Student: A lone histidine sits among the strands and loops of this site on GrlR, a negative regulator of bacterial type III secretion. What does an antibody Fv need in order to fit there?

The target sequence is: MTVEALWSVEFVSNAGDVGAGVAIFENGNIYGGDGTYYYTGKYKIANSQVDATVKVVHYAGQPLSIFGHDPQPFDLTIGGPVSDSVMNLAGIRMDDVSKHMGLRLTKRAELP

The starting VH and VL are: VH: EVQLLESGGDLIQPGGSLRLSCAASGVTISSYHMSWVRQAPGKGLEWVSIIHYKGRTFYADSVKGRFTISRDNSKNTLYLQMHSLRAEDTAVYYCARHPDYTPMDVWGKGTTVTVSS VL: DIVMTQSPSFLSASVGDRVTITCRASQGILGPLAWYQQKPGKAPKLLIQAANRLQSGVPSRFSGSGSGTEFTLTISSLQPEDFATYYCQQDLFMQYTFGQGTKVEIK

A model of the two together, with the target as the first chain:
């Protein structure tokens, strides 16, 4: 089973704010973004689990994330069960563990 | 001191409707997420619904389509409108406050809904 | 949907005992877990958030630990006032799920 693909990401913070974006998983790397933030990171697969670390950086528009006012970069730890079609993952802010989120990834395209 | 007081619980027949109220004092409820949680007699806690401080709502699958959470900010009051009530909706209903990024830290004392034929 | 399973469902212990309650999630949740205490006839009281962060005013004999799928609540020295039912709760995707509860009786 491979997670290498283009994924849509729908996310909900524990403050109840929602967002959406896209992410590419390829060769242990994550690349993606939405209209306001871009994402870069790394992932590993072991025991049918994905573990990832992702940096989130403001690049456009108002610096409002699903966690509120976030003009500075921040890091997420993300993990959960692997699937080849839909992954329901958990994410947590590395700078503030009280801030966390659910992420639903849906495979949208195979990589070229 | 923050206090939440539920009211509107009653005995009602299956298929009936009720509206529960949660009056808040010592807190502005529009600044917080607010939830309803219920507990059937002798059973555990079951989350029912939440309203986000910006107004977005979420529901447990067991009540979706039958229950509506709402609030009146001018009255500082949270509501749960219940329709198509069933015997399994019998419970004590609590309202609860969620500070930003914190679980339910303030609870009301509950109001009892009994649905029986 | 995430199912939270507590063990044991029922526990009897003496004053001064160390008590451990386990909560297992059906999938990894990383750390958004909360613990509540409920005494008979009363509303629940929040004890712990984020798996291990103790709420203000909660005695230090309570502690939480764990990550991923397994979390524990520990009472280091059980007191008579700790007779209660304890619930874990997760909130991933704004879908709040409680464990079925663990009733603790003092011998």
């Amino acid at each position: 089973m491979t997670v290498e693909a283009l994924w849509s990401v729908e996310f909900v913070s524990n403050a109840g704010d929602v967002g959406a974006g896209v992410a590419i998983f390829e060769n242990g790397n994550i690349y993606g973004g939405d209209g306001t933030y871009y994402y870069t990171g790394k992932y590993k697969i072991a025991n049918s689990q994905v573990d990832a670390t992702v940096k989130v950086v403001h690049y456009a528009g108002q610096p409002l994330s699903i966690f509120g006012h976030d003009p500075q970069p921040f890091d997420l730890t993300i993990g959960g069960p692997v699937s080849d079609s839909v992954m329901n993952l958990a994410g947590i802010r590395m700078d503030d563990v009280s801030k966390h989120m659910g992420l639903r990834l849906t495979k949208r395209a195979e990589l070229p | 001191e923050v206090q939440l007081l539920e009211s509107g619980g009653d005995l009602i027949q299956p298929g009936g409707s009720l509206r529960l109220s949660c009056a808040a004092s010592g807190v502005t409820i529009s600044s917080y997420h607010m939830s309803w949680v219920r507990q059937a007699p002798g059973k555990g806690l079951e989350w029912v619904s939440i309203i986000h401080y910006k107004g977005r709502t979420f529901y447990a699958d067991s009540v979706k389509g039958r229950f509506t959470i709402s609030r009146d900010n001018s009255k500082n009051t949270l509501y749960l409108q219940m329709h198509s009530l069933r015997a399994e909706d019998t419970a004590v209903y609590y309202c609860a406050r969620h500070p930003d990024y914190t679980p339910m830290d303030v609870w009301g004392k509950g109001t009892t809904v009994t649905v029986s034929s | 949907d995430i199912v939270m399973t507590q063990s044991p469902s029922f526990l009897s212990a003496s004053v001064g005992d160390r008590v451990t309650i386990t909560c297992r999630a059906s999938q990894g949740i990383l750390g958004p877990l909360a613990w509540y205490q409920q005494k008979p006839g009363k509303a629940p009281k929040l004890l712990i958030q984020a798996a291990n962060r103790l709420q203000s005013g909660v005695p230090s004999r309570f502690s939480g630990s764990g990550s991923g799928t397994e979390f524990t609540l520990t009472i280091s020295s059980l007191q008579p006032e700790d007779f209660a039912t304890y619930y874990c709760q997760q909130d991933l995707f704004m879908q709040y799920t409680f464990g079925q509860g663990t009733k603790v009786e003092i011998k």

Tutor: Each trial tests mutations against the baseline, the best design so far. Nothing here comes from an assay: structures and effects on binding are all model predictions. Numbering runs sequentially along each chain, without an antibody scheme.

Student: What does VL L30F do, in CDR-L1?

Tutor: The starting design has no reliable pose, so Leu30 has no known partners. The mutant ranks lower. Its pose is also uncertain, leaving no contacts to explain why.

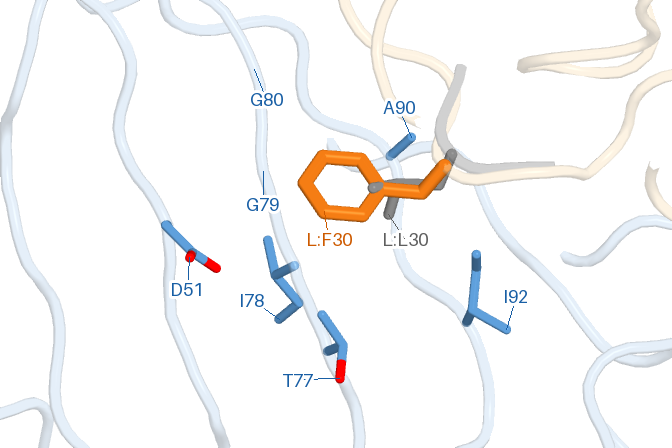
VL L30F near target Thr77, Ile78, Ala90 and Ile92, with the old side chain gray, the new one orange and target residues blue. In every panel, a dashed line is a polar contact in that particular model; the text goes by what most predictions agree on, which may be fewer bonds.

Student: And VL F93Q, in CDR-L3?

Tutor: Phe93 cannot be placed either. Predicted affinity falls. An aromatic ring gives way to a polar amide, but with the pose still unsettled, lost packing is only a guess.

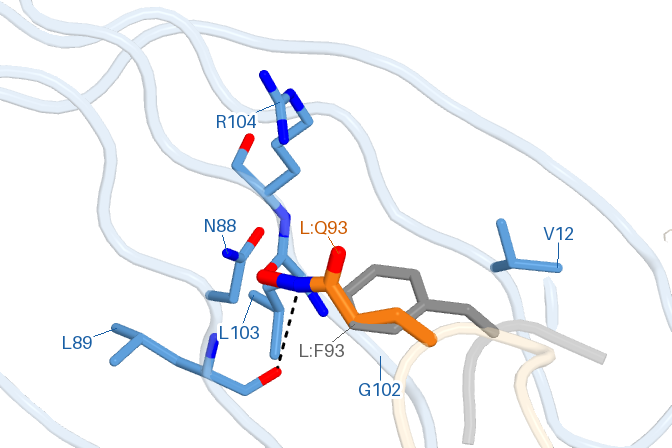
VL F93Q near target Val12, Asn88, Leu103 and Arg104.

Student: What about its neighbor, with VL L92S?

Tutor: Leu92's contacts are likewise unknown. This variant scores below the baseline. Serine offers less nonpolar surface, though no dependable pose shows whether that matters.

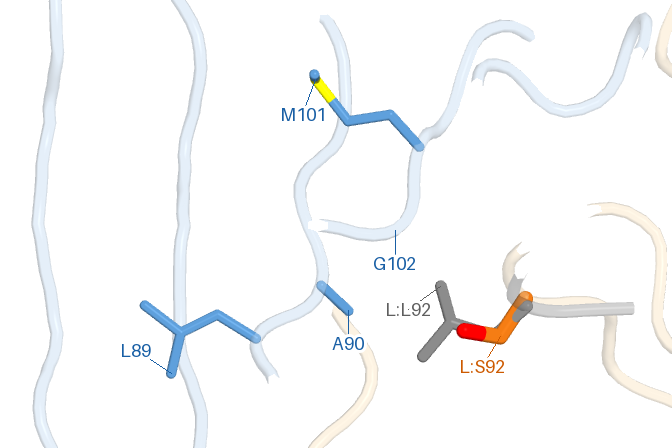
VL L92S near target Leu89, Ala90, Met101 and Gly102.

Student: Suppose it stays hydrophobic, with VL L92I?

Tutor: Starting from the same unplaced leucine, this gives a poorer predicted binder, again without a clear pose. Since isoleucine matches leucine in size, shape may matter here.

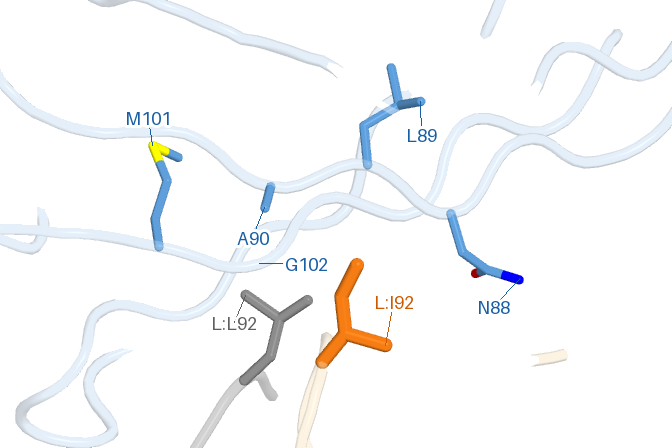
VL L92I near target Asn88, Ala90 and Gly102.

Student: How about VH Y101W in CDR-H3 together with VL P32L in CDR-L1?

Tutor: Neither old residue has trustworthy contacts. The pair ranks lower. The pose stays unresolved, and either mutation could be responsible.

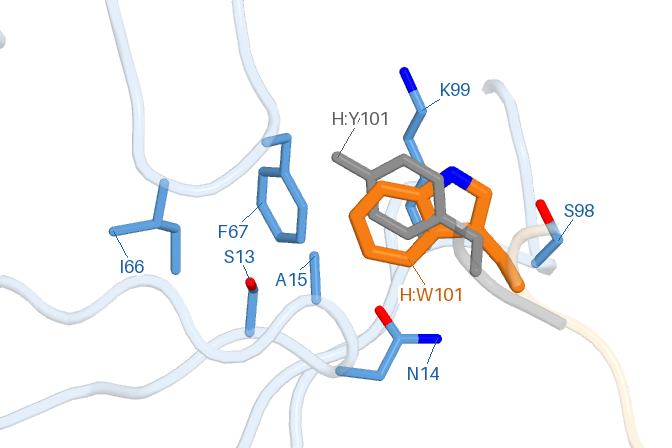
VH Y101W near target Asn14, Ala15, Phe67 and Lys99.

Student: What happens with VL P32I alone?

Tutor: Pro32 has no defined partners in the baseline. Predicted affinity rises sharply, and this becomes the new baseline. The Fv now takes a definite pose, with VL Ile32 against target Ile92 and His100. The branched hydrocarbon probably fits that surface well, and removing proline's backbone constraint may also help the loop settle.

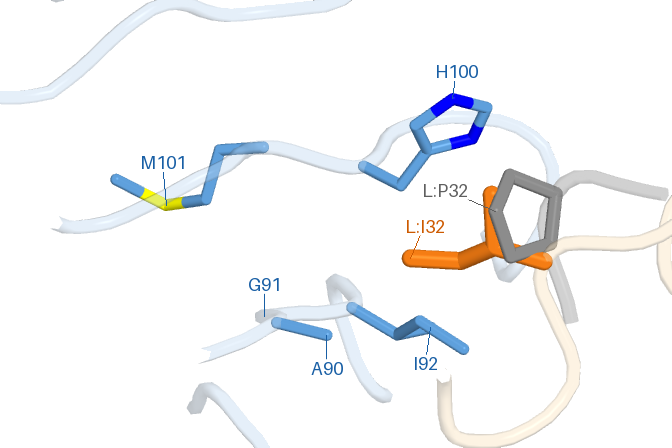
VL P32I near target Ala90, Ile92 and His100.

Student: What does VH H33Q do, in CDR-H1?

Tutor: His33 rests on target Ala15 and hydrogen-bonds to its backbone. The mutant scores above the baseline and is carried forward. Gln33 still rests on Ala15, but its hydrogen bond goes to the backbone of Asn14. A flexible amide may meet this loop's backbone at a better angle than a rigid ring does.

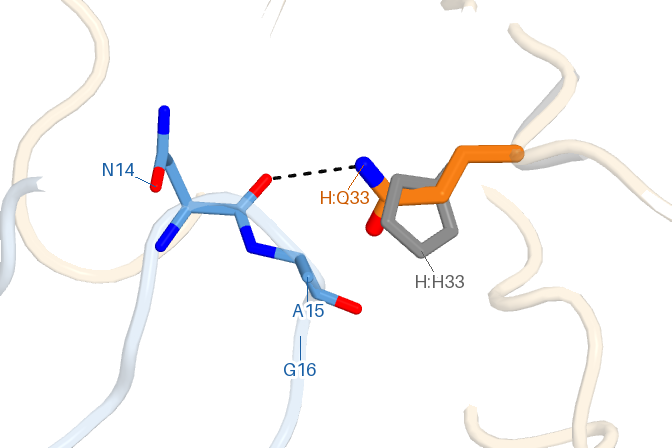
VH H33Q near target Asn14, Ala15 and Gly16.

Student: And VH R56H with VL I29R?

Tutor: VH Arg56, in CDR-H2, lies against target Val18, while VL Ile29, in CDR-L1, just grazes Ala90. Together the mutations make a much poorer predicted binder. VL Arg29 forms a salt bridge with target Asp51 and meets Gly79, but VH His56 only brushes Gly16 and Val18. Elsewhere, VH Phe58 leaves target Val12, and VL Gln27 loses both its packing on Pro81 and its hydrogen bond to the Asn88 backbone. The new salt bridge apparently cannot make up for the wider disturbance, which either mutation might cause.

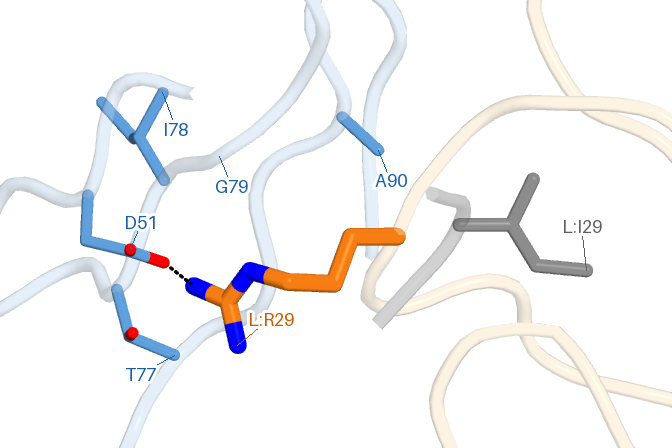
VL I29R near target Asp51, Gly79 and Ala90.

Student: How does VL L30F fare on the present baseline?

Tutor: Leu30 now sits across target Thr77, Ile78, Ala90, Gly91 and Ile92. Predicted affinity falls steeply. Phe30 covers much the same patch, trading Gly91 for Gly79, but the backbone hydrogen bond from VH Tyr101 to target Asn14 disappears, as does a salt bridge between VL Arg53 and target Asp96. The ring may be too bulky for this spot and shift the Fv, which would also fit its earlier result.

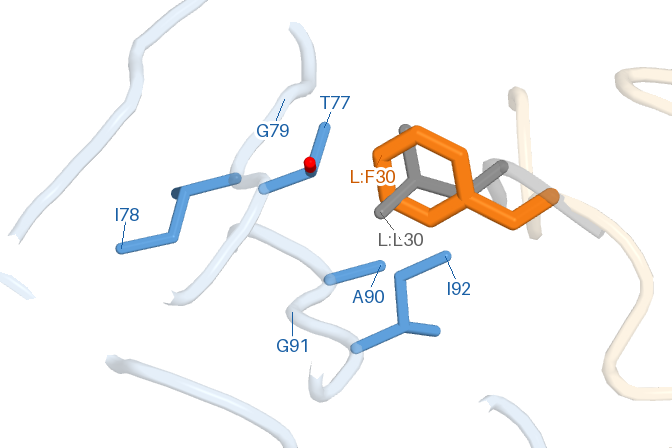
VL L30F near target Thr77, Ile78, Gly79, Ala90, Gly91 and Ile92.

Student: What of VL I32V combined with VL L92I?

Tutor: VL Ile32 touches target Ile92 and His100, and VL Leu92 touches Ala90 and Gly102. The combination ranks lower. Val32 keeps His100 but no longer reaches target Ile92, while the new isoleucine keeps Ala90 and loses Gly102. Both seem to fill their spaces less fully. L92I was unfavorable alone on the starting design, but the cost of I32V cannot be separated out.

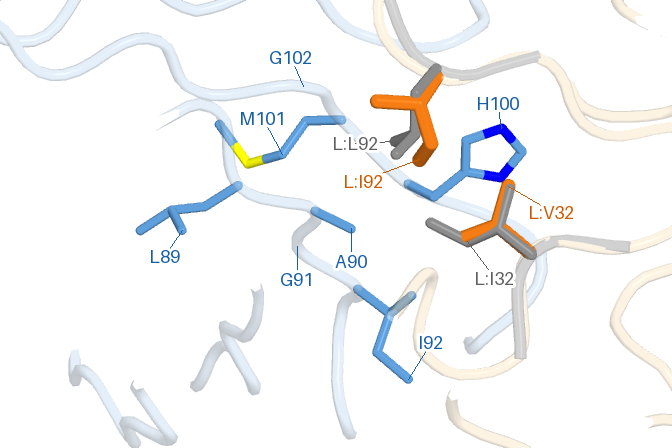
VL L92I and VL I32V near target Ala90, Ile92, His100 and Gly102.

Student: And VH H52N with VH F58W, both in CDR-H2?

Tutor: His52 hydrogen-bonds to target Asp17 and the Ala15 backbone, and lies against Gly16. Phe58 contacts Val12. The double mutant is a better predicted binder and becomes the baseline. Asn52 keeps only the Ala15 bond, Trp58 lies on Gly16 instead of Val12, and VH Tyr53 now packs against Asp17 and hydrogen-bonds to it. Glycine leaves a strand exposed to a flat ring, and the smaller asparagine may make room for one. Neither mutation can take the credit alone.

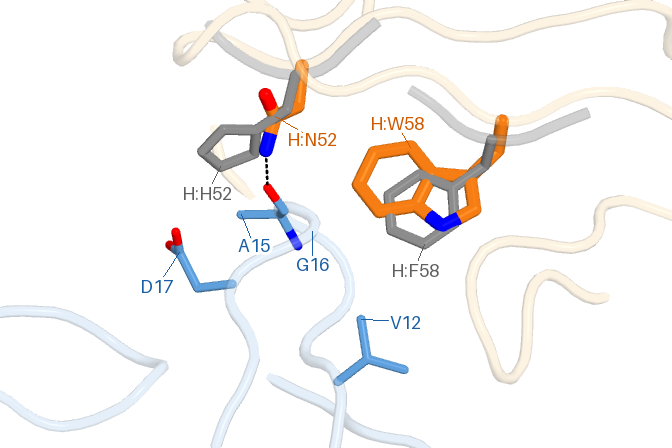
VH H52N and VH F58W near target Val12, Ala15, Gly16 and Asp17.

Student: What does VH Y53R do?

Tutor: Tyr53 has that packing and hydrogen bond with target Asp17. Predicted affinity is essentially unchanged, so the baseline stays. Despite its complementary charge, Arg53 finds no stable partner, and the backbone bond from VH Tyr101 to target Asn14 is lost. The contacts do not explain why these losses cost so little.

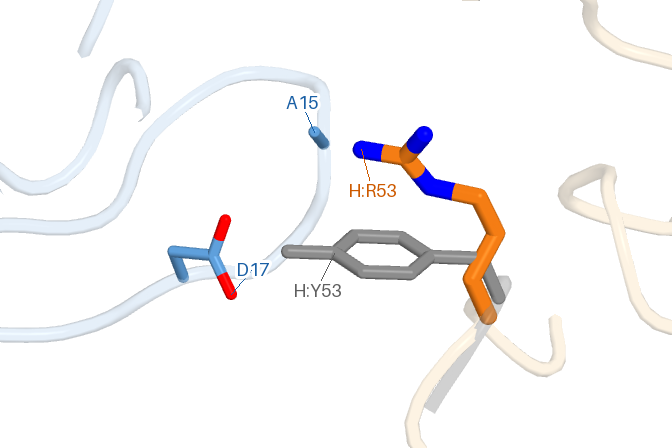
VH Y53R near target Ala15 and Asp17.

Student: And VH Y53R together with VH P99L, in CDR-H3?

Tutor: Tyr53 again starts on target Asp17, while Pro99 has no lasting contact with the target. The pair scores level with the baseline and is not kept. Arg53 just skims Asp17, and Leu99 engages nothing consistently. As Y53R alone was neutral, P99L seems to matter little.

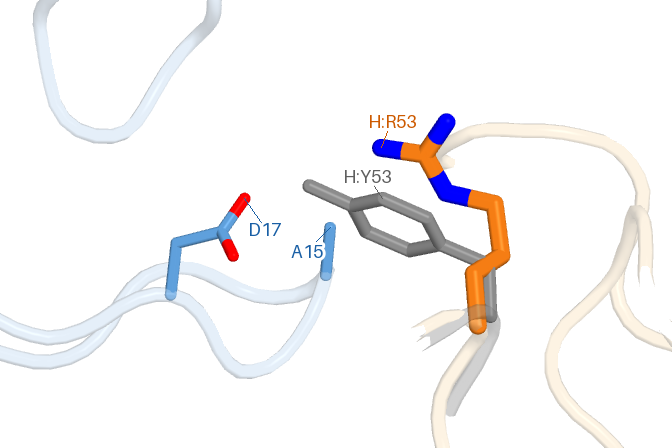
VH Y53R near target Ala15 and Asp17.

Student: What about a smaller residue, with VH Y53N?

Tutor: This also replaces the tyrosine on target Asp17. It ranks about the same, and tyrosine stays. Asn53 makes no persistent contact, which suggests, along with the arginine variants, that this interaction is dispensable.

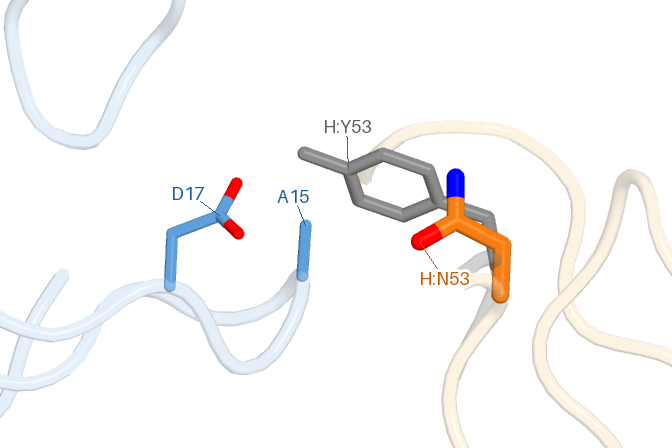
VH Y53N near target Ala15 and Asp17.

Student: How does VL R53K do, in CDR-L2?

Tutor: In this baseline, Arg53 only lightly touches target Asp96, Val97 and Ser98. The mutant is a comparable predicted binder and is not adopted. Lys53 leans on Val97. Both side chains are long and positive, and they probably serve equally at this loosely held edge.

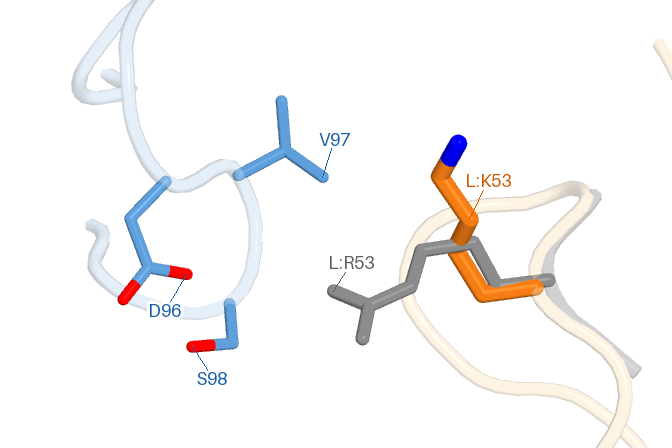
VL R53K near target Asp96, Val97 and Ser98.

Student: And VH K54N, in CDR-H2?

Tutor: Lys54 forms a salt bridge with target Asp17. Predicted affinity holds steady, so the baseline stands. Asn54 hydrogen-bonds to the same aspartate, so a neutral polar partner seems sufficient, perhaps because water weakens the charge pairing.

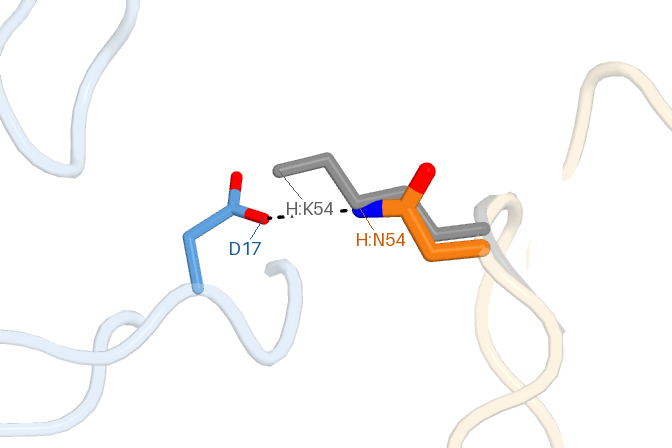
VH K54N near target Asp17.

Student: Which design comes out best overall?

Tutor: The one carrying VL P32I with VH H33Q, H52N and F58W. It ranks far higher than the start, and its interface is predicted with confidence.

Its sequence is: VH: EVQLLESGGDLIQPGGSLRLSCAASGVTISSYQMSWVRQAPGKGLEWVSIINYKGRTWYADSVKGRFTISRDNSKNTLYLQMHSLRAEDTAVYYCARHPDYTPMDVWGKGTTVTVSS VL: DIVMTQSPSFLSASVGDRVTITCRASQGILGILAWYQQKPGKAPKLLIQAANRLQSGVPSRFSGSGSGTEFTLTISSLQPEDFATYYCQQDLFMQYTFGQGTKVEIK

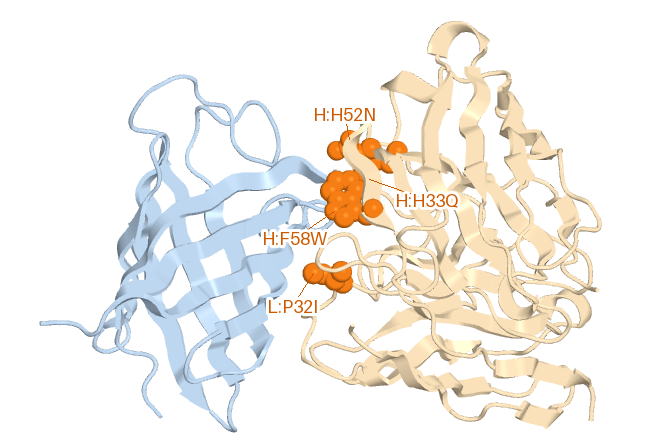
The whole final complex, with the target pale blue, the binder pale orange and side chains that differ from the start as orange spheres.

Student: So what does this target want from a binder?

Tutor: The predictions favor closely fitted aliphatic side chains on the strands around target Ala90, Ile92 and His100. VL Ile32 has the clearest support, alongside VL Leu30 and Leu92. VL Phe93 spreads over target Val12, Asn88 and Gly102 through Arg104, and VL Asp91 hydrogen-bonds to His100, though that aspartate is untested.

Along target Asn14 to Gly16, they favor amides that bond to the backbone, at VH Gln33 and Asn52, with the latter supported only together with the flat ring of VH Trp58. VH Tyr101 links this stretch to target Phe67, Ser98 and Lys99, while VH Arg56 and VL Gln27 add backbone bonds to Gly16 and Asn88, respectively. VH positions 53 and 54 and VL position 53 tolerate the substitutions tried.

The predictions argue against phenylalanine at VL 30, proline at VL 32, serine or isoleucine at VL 92, and glutamine at VL 93. They also discourage reaching for a salt bridge at the expense of the surrounding fit.